# Molecular recognition between a minibinder and a DUF4397 protein

The target is a bacterial DUF4397 domain-containing protein.

Target sequence: MTITQIKVTKADNELFLIASTARGSSELLHYKSGGNKPVDVTIYPSVILAPGTYSLTMVGVNWGGPSAYEVIVTEDDTDTPYSGGSSSGSVGVDWTQTISINI

Starting binder sequence: ESHYEQLRRIVRRLERGERITHSELRRALVLAALVAEEGRPSRRPFVRRARRVVKREASRRQAKNGPFFAPYFDD

Folding the sequences together gives this model.
């Protein structure tokens, strides 16, 4: 799964994108939002990461109220959405998603 | 193993009643998620404890500082 871009379209309240190997990790994005603003962030992972296989971990953090997260991963011409969130208003991490990616 | 050791250090500070910054608290929340995603069975009891300790502190600060504290807190 060789990816070309990652888009973030929701991050209420905080979204972390972490790319990891056995040797360490790199934070690709930390986005903070109060939830009332449109989110439109694009990352091109090959600009940041050397070629190889990574675990991409998406972490959503909520500080109150409903939460919502959406990350769109593009492989070649195919977009795959990953979404999460909760209506519970629970404080802390309320979404994690890990996928394997190639750069 | 650096996520695990980093998390252990922050959790121990919290358990001793030491103050940590909001940046350190955010880091601990993410570290707990990362260690959990590594999926090592021998670490599950620690991850459960760490998540509880860190979530308790996050909840305490949210209740004390009101609904907007996270987006507006400094690092």
């Amino acid at each position: 799964m060789t990816i070309t871009q990652i888009k973030v379209t929701k991050a209420d309240n905080e979204l972390f994108l972490i790319a990891s190997t056995a040797r360490g990790s790199s934070e690709l994005l930390h986005y903070k939002s109060g939830g009332n603003k449109p989110v439109d962030v694009t990352i091109y992972p090959s600009v940041i990461l050397a070629p190889g296989t990574y675990s991409l971990t998406m972490v959503g953090v909520n500080w109150g109220g409903p939460s919502a997260y959406e990350v769109i991963v593009t492989e070649d011409d195919t977009d795959t959405p990953y979404s999460g969130g909760s209506s519970s208003g629970s404080v802390g991490v309320d979404w994690t998603q890990t996928i394997s990616i190639n750069i | 193993e650096s996520h695990y050791e980093q998390l252990r250090r922050i959790v121990r500070r919290l358990e001793r009643g030491e103050r940590i910054t909001h940046s350190e608290l955010r880091r601990a929340l993410v570290l707990a998620a990362l260690v959990a995603e590594e999926g090592r069975p021998s670490r599950r009891p620690f991850v459960r404890r760490a998540r509880r300790v860190v979530k308790r502190e996050a909840s305490r600060r949210q209740a004390k500082n009101g609904p907007f504290f996270a987006p507006y807190f400094d690092d």

All structures and binding effects described here are computed, not measured, and may be mistaken.

## Helix 2 and the target's strands

The first variant changes L to Y at position 34, in binder helix 2, where the leucine rests against the target's I18 and T57. Predicted affinity decreases sharply, and the binder can no longer be placed reliably on the target. A rigid, hydroxyl-bearing ring is probably a poor fit for this spot.

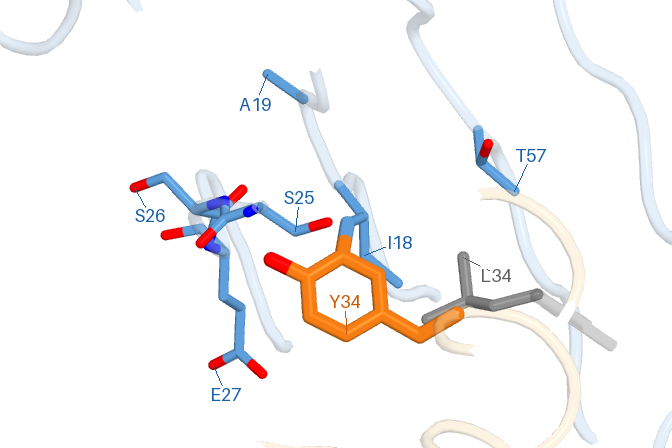
L to Y at position 34 near target I18, S25 and T57, with the old side chain gray, the new one orange and target residues blue. Throughout, dashed lines are the polar contacts of just the one model drawn; a bond that most other predictions lack is treated as absent in the text.

In the same helix, L25 only grazes the target's W63. With L to V at position 25, predicted affinity is essentially unchanged. Valine grazes the ring too, so the shortening seems to give up little.

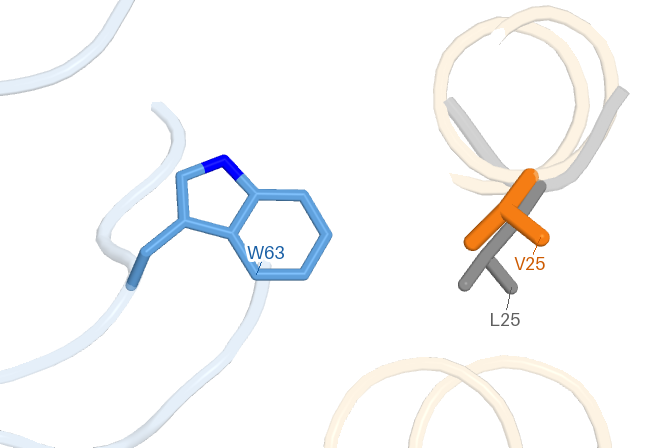
L to V at position 25, with target W63.

The next replacement, E to K at position 37, concerns a helix 2 glutamate that lies against the target's T96 and hydrogen-bonds to T96 and T98. The result is a large predicted loss. Lysine makes neither bond and only brushes T98. The threonine hydroxyls likely need an acceptor here, which a carboxylate supplies and an ammonium group cannot.

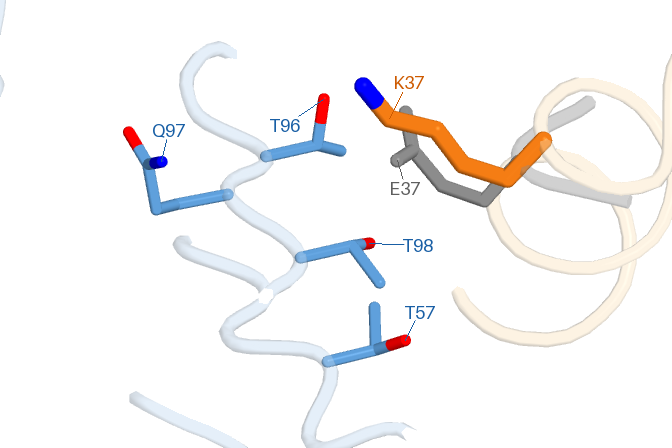
E to K at position 37, with target T57, T96 and T98.

## Helices 4 and 2

The starting sequence is still the working design when P to A at position 67 replaces a helix 4 proline in faint contact with the target's W63. The predicted effect is neutral. Alanine makes no lasting contact, suggesting that the proline's light touch matters little at this stage.

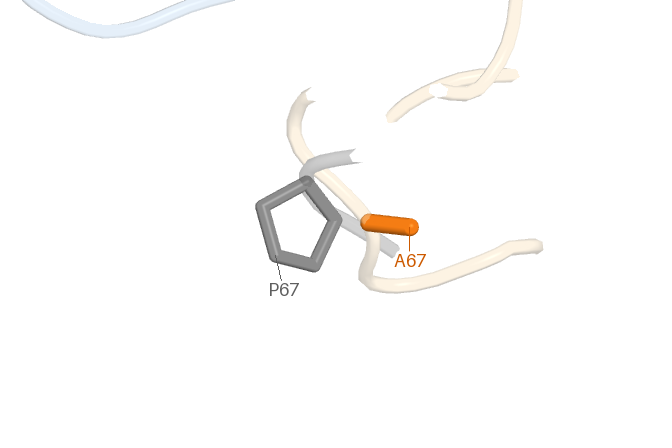
P to A at position 67, with no target residue close enough to draw.

Further along helix 4, P to L at position 71 exchanges a residue that just reaches the target's S33. Predicted affinity increases, and this variant becomes the working design. The leucine has no persistent target contact, so contacts do not explain the gain. One possibility is that restoring a backbone NH, which proline lacks, steadies the helix.

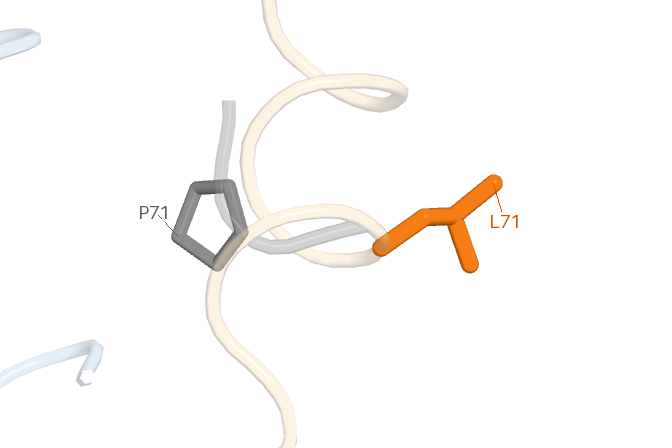
P to L at position 71, with the old binder overlaid on the new pose and no target residue near enough to draw.

Back in helix 2, L to Q at position 34 puts an amide in place of the leucine touching target I18 and T57. The predicted effect is strongly negative, with no dependable binding pose. Glutamine is close to leucine in size, so bulk alone cannot explain both this result and tyrosine's. The site appears to favor a compact, wholly nonpolar side chain.

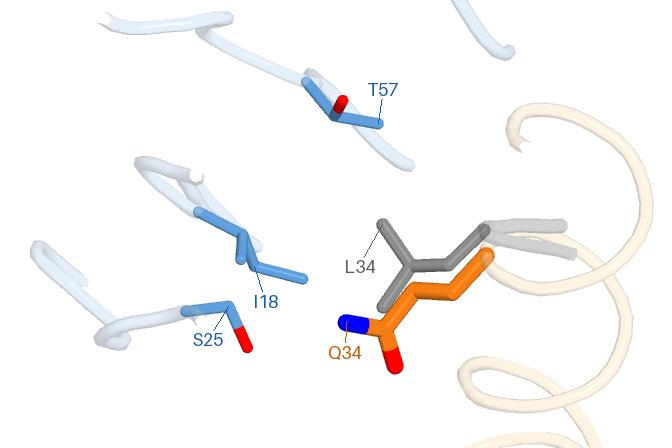
L to Q at position 34, with target I18, S25 and T57.

## Helix 3 and the target's loops

Binder S59, in helix 3, sits at the limit of contact with the target's V91. Changing S to H at position 59 brings a predicted loss. Histidine does settle against V91, so more contact is not automatically useful; its ring may be awkward to accommodate.

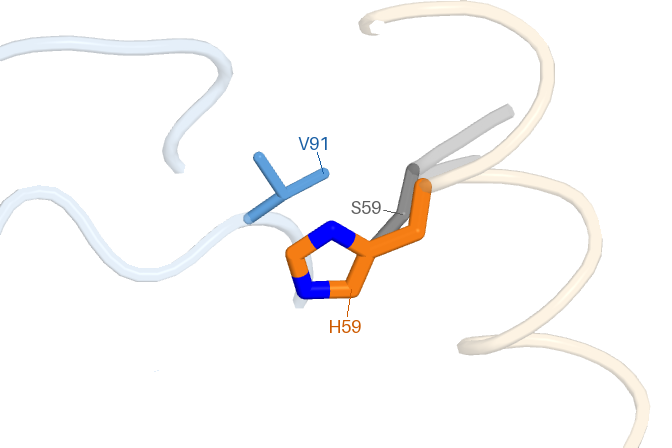
S to H at position 59, with target V91.

One turn on, Q to V at position 62 replaces a glutamine that touches target W63 and V91 and hydrogen-bonds to the W63 backbone. Predicted affinity holds about level. Valine gives up the bond but keeps both neighbors, suggesting that nonpolar contact is enough here.

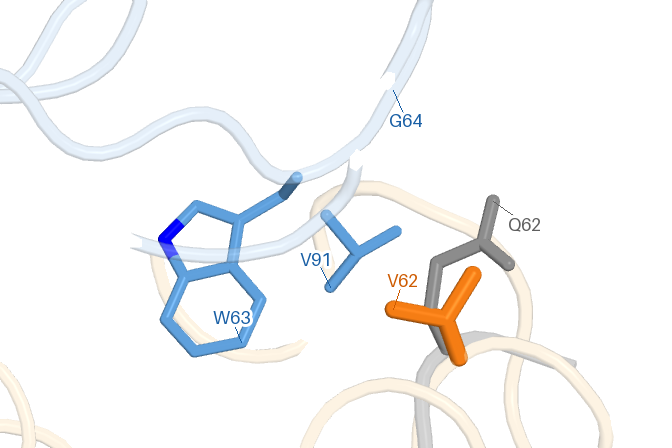
Q to V at position 62, with target W63, G64 and V91.

R to A at position 44 trims a helix 3 arginine that does not engage the target. There is no appreciable predicted change. Alanine is equally uninvolved, and the charge seems dispensable.

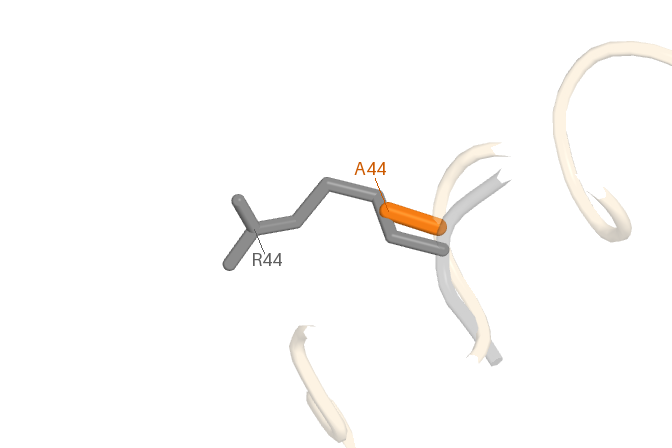
R to A at position 44, with no target residue within drawing range.

The following variant combines H to F at position 3, R to A at position 44, S to E at position 59 and Q to V at position 62. In helix 1, H3 hydrogen-bonds to the target's S25; the other residues have the roles just described. Together they give a predicted gain, and all four enter the working design.

F3 now lies across target S20 and S25, E59 meets V91, V62 keeps W63 and V91, and A44 stays clear. Binder A33 also reaches target V93, and binder K55 gains a hydrogen bond to the V91 backbone. Since the replacements at 44 and 62 are neutral alone, F3 and E59 are plausible contributors, but neither is isolated.

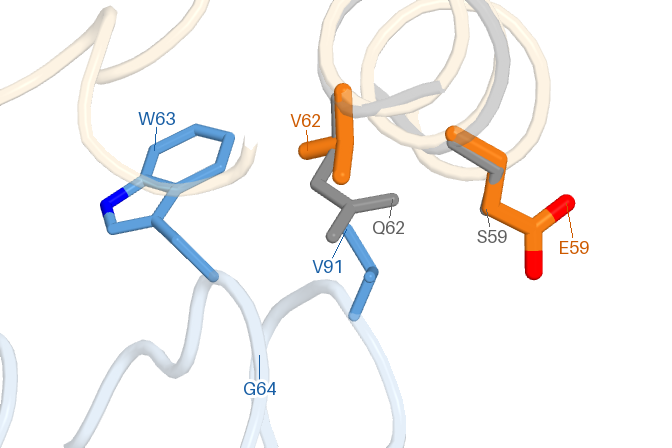
Q to V at position 62 and S to E at position 59, with target W63, G64 and V91.

## The binder's periphery and helix 1

Another combination makes A to G at position 28, S to E at position 42, N to Y at position 65 and F to D at position 73. Of the old residues, only F73, in the terminal loop, holds a target contact, with K32. The net predicted effect is negligible. None of the new side chains engages the target, while binder L71 picks up E14 and W63. Small gains and losses may cancel.

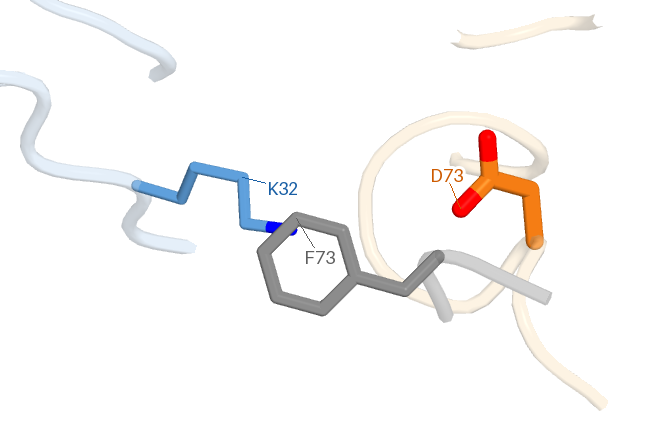
F to D at position 73, with target K32.

V to I at position 53 enlarges a helix 3 residue that has no regular contact with the target. Predicted affinity stays much the same. Isoleucine makes none either, and the extra carbon is apparently tolerated.

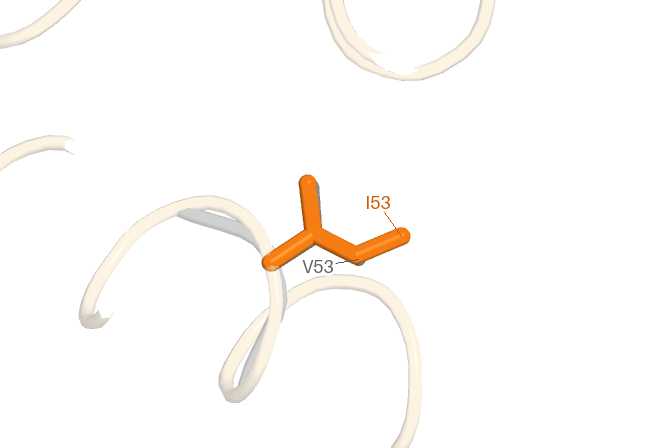
V to I at position 53, with no target residue close enough to show.

In helix 1, L to A at position 7 shortens another residue without a lasting target contact. The predicted effect is positive, and the working design takes on A7. Alanine does not engage the target, but binder E37 now meets target T57, and binder L71 meets E14. The smaller side chain may let the helices settle differently, an indirect route to a better fit.

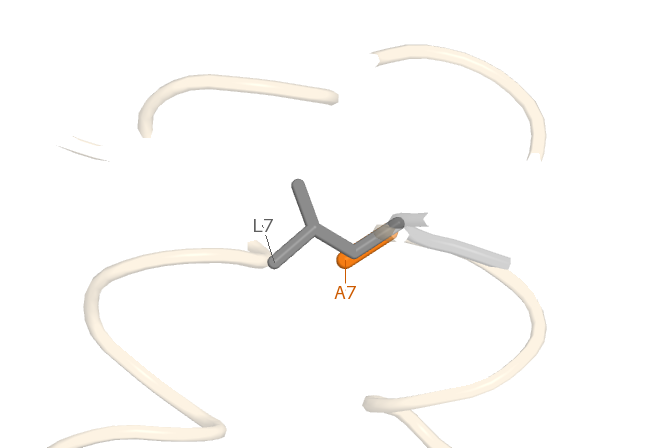
L to A at position 7, with no target residue near enough to draw.

## Around the target's S25 and W63

One variant joins F to P at position 3, R to N at position 16, V to Y at position 62 and A to P at position 70. Beforehand, F3 covers target S20 and S25, R16 stands apart, V62 touches W63 and V91, and A70 touches W63. A large predicted loss follows.

P3 only skims S25, N16 remains uninvolved, Y62 adds target G64, and P70 keeps W63. Despite new contacts from helix 2, the binder loses the K55 hydrogen bond to S90 and the contacts of E37 with T57 and P67 with W63. Prolines may distort the helices, or tyrosine may crowd the loop; the causes cannot be separated.

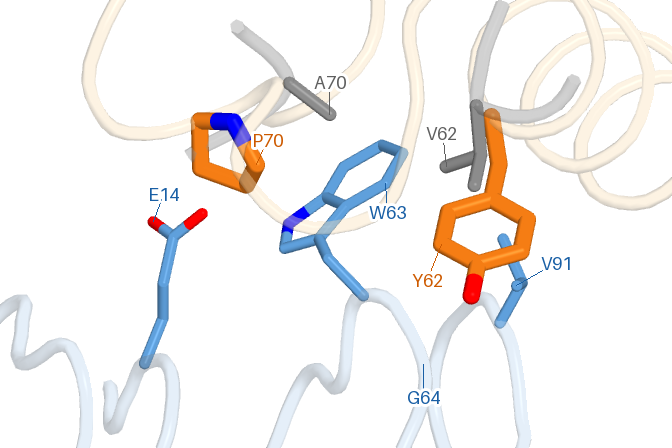
V to Y at position 62 and A to P at position 70, with target E14, W63, G64 and V91.

Q to R at position 6 alters a helix 1 residue that has no stable partner on the target. Predicted affinity increases, and R6 is carried into the working design. The arginine only just reaches target S25, too little to explain the result, though longer-range electrostatics might contribute.

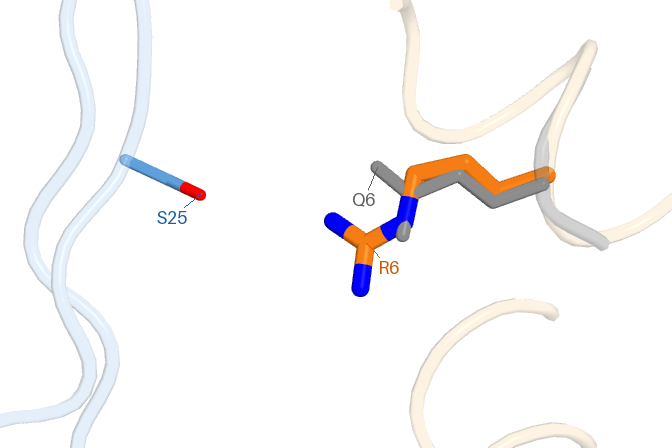
Q to R at position 6, with target S25.

Binder L29, in helix 2, leans on the target's W63. Exchanging L to I at position 29 produces a steep predicted loss. Isoleucine still touches W63, but binder V30, P67 and L71 lose contact with target V59, W63 and E14, respectively. The two side chains are isomers, so shape is the likely cause: branching next to the backbone may shift the surrounding fit.

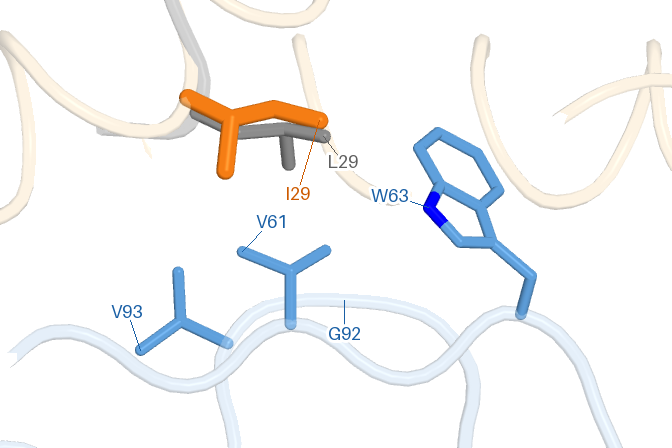
L to I at position 29, with target V61, W63, G92 and V93.

F to D at position 3 swaps the ring over target S20 and S25 for a small acid. Predicted affinity decreases. Aspartate hydrogen-bonds to S25, as the original histidine does, but leaves S20. Elsewhere, helix 2 gains some contacts, while binder E37 loses T57 and L71 loses K32. Broad coverage seems more useful here than a polar bond.

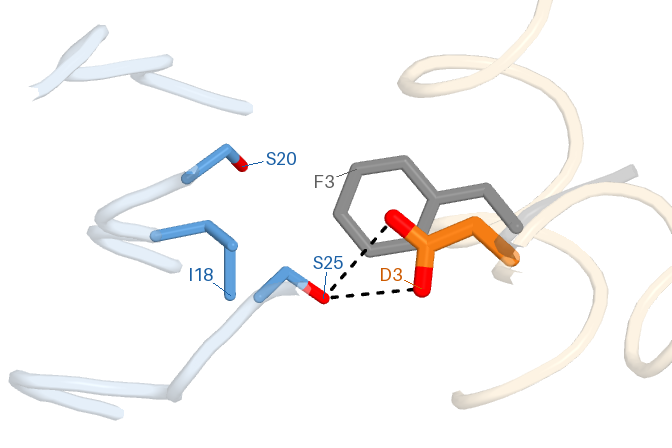
F to D at position 3, with target I18, S20 and S25.

L to R at position 71 replaces a leucine that by now nestles among target N13, E14, K32 and W63. The predicted effect is heavily negative. Arginine holds none of these contacts, and binder R26, A33 and E37 part from target F16, V59 and T57, although L25 and F69 gain W63. A long cation near K32 may disturb the whole pose, despite the nearby acid E14.

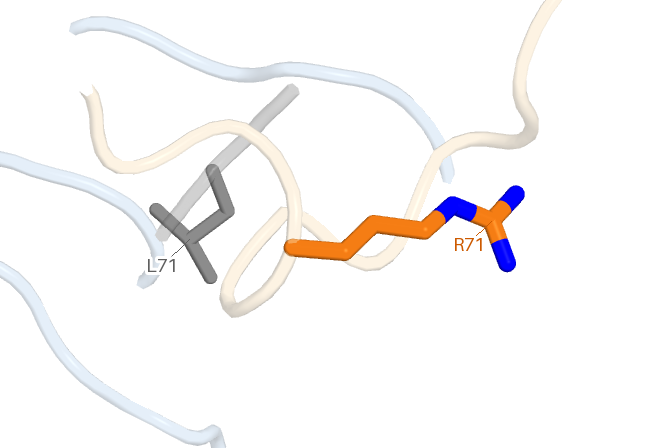
L to R at position 71, with the old binder overlaid on the new pose and no target residue close enough to draw.

## The complete interface

The best design overall carries F3, R6, A7, A44, E59, V62 and L71. Its predicted affinity is far above that of the starting binder, and its interface is modelled with confidence.

Final binder sequence: ESFYERARRIVRRLERGERITHSELRRALVLAALVAEEGRPSRAPFVRRARRVVKREAERRVAKNGPFFALYFDD

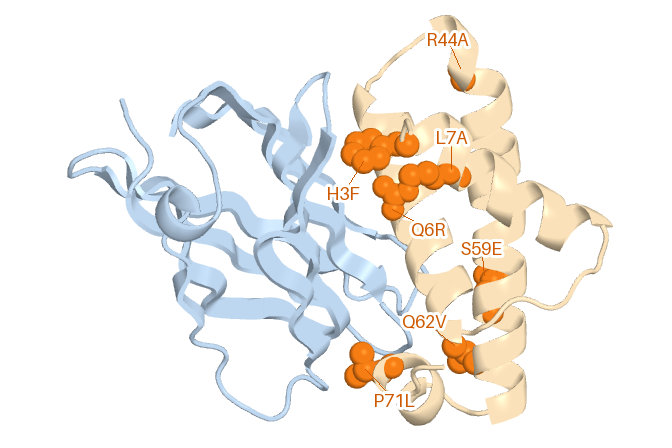
The whole final complex, with the target pale blue, the binder pale orange and side chains that differ from the start as orange spheres.

## What the target asks of a binder

The predictions favor a closely fitted helix 2. It needs leucine at 29 against target W63, leucine at 34 against I18 and T57, and glutamate at 37 to accept hydrogen bonds from T96 and T98. Between them, binder V30 and A33 cover target F16, V59 and V93, while binder R26 forms a salt bridge with E14, though these positions are untested.

Around target W63, the predictions favor leucine at binder position 71 and accept glutamine or valine at 62, with A58 and A70 supplying small nonpolar neighbors. At the edges, they prefer phenylalanine to aspartate at 3, alanine at 7 and arginine at 6. The modelled interface also includes hydrogen bonds from binder K55 to target S90 and V91, and a salt bridge from binder D74 to K32.

The replacements predicted to weaken binding, and so best avoided, are isoleucine at 29, tyrosine or glutamine at 34, a positive charge at 37 or 71, and histidine at 59. Prolines at 3 and 70 also deserve caution, although they appear only in combination.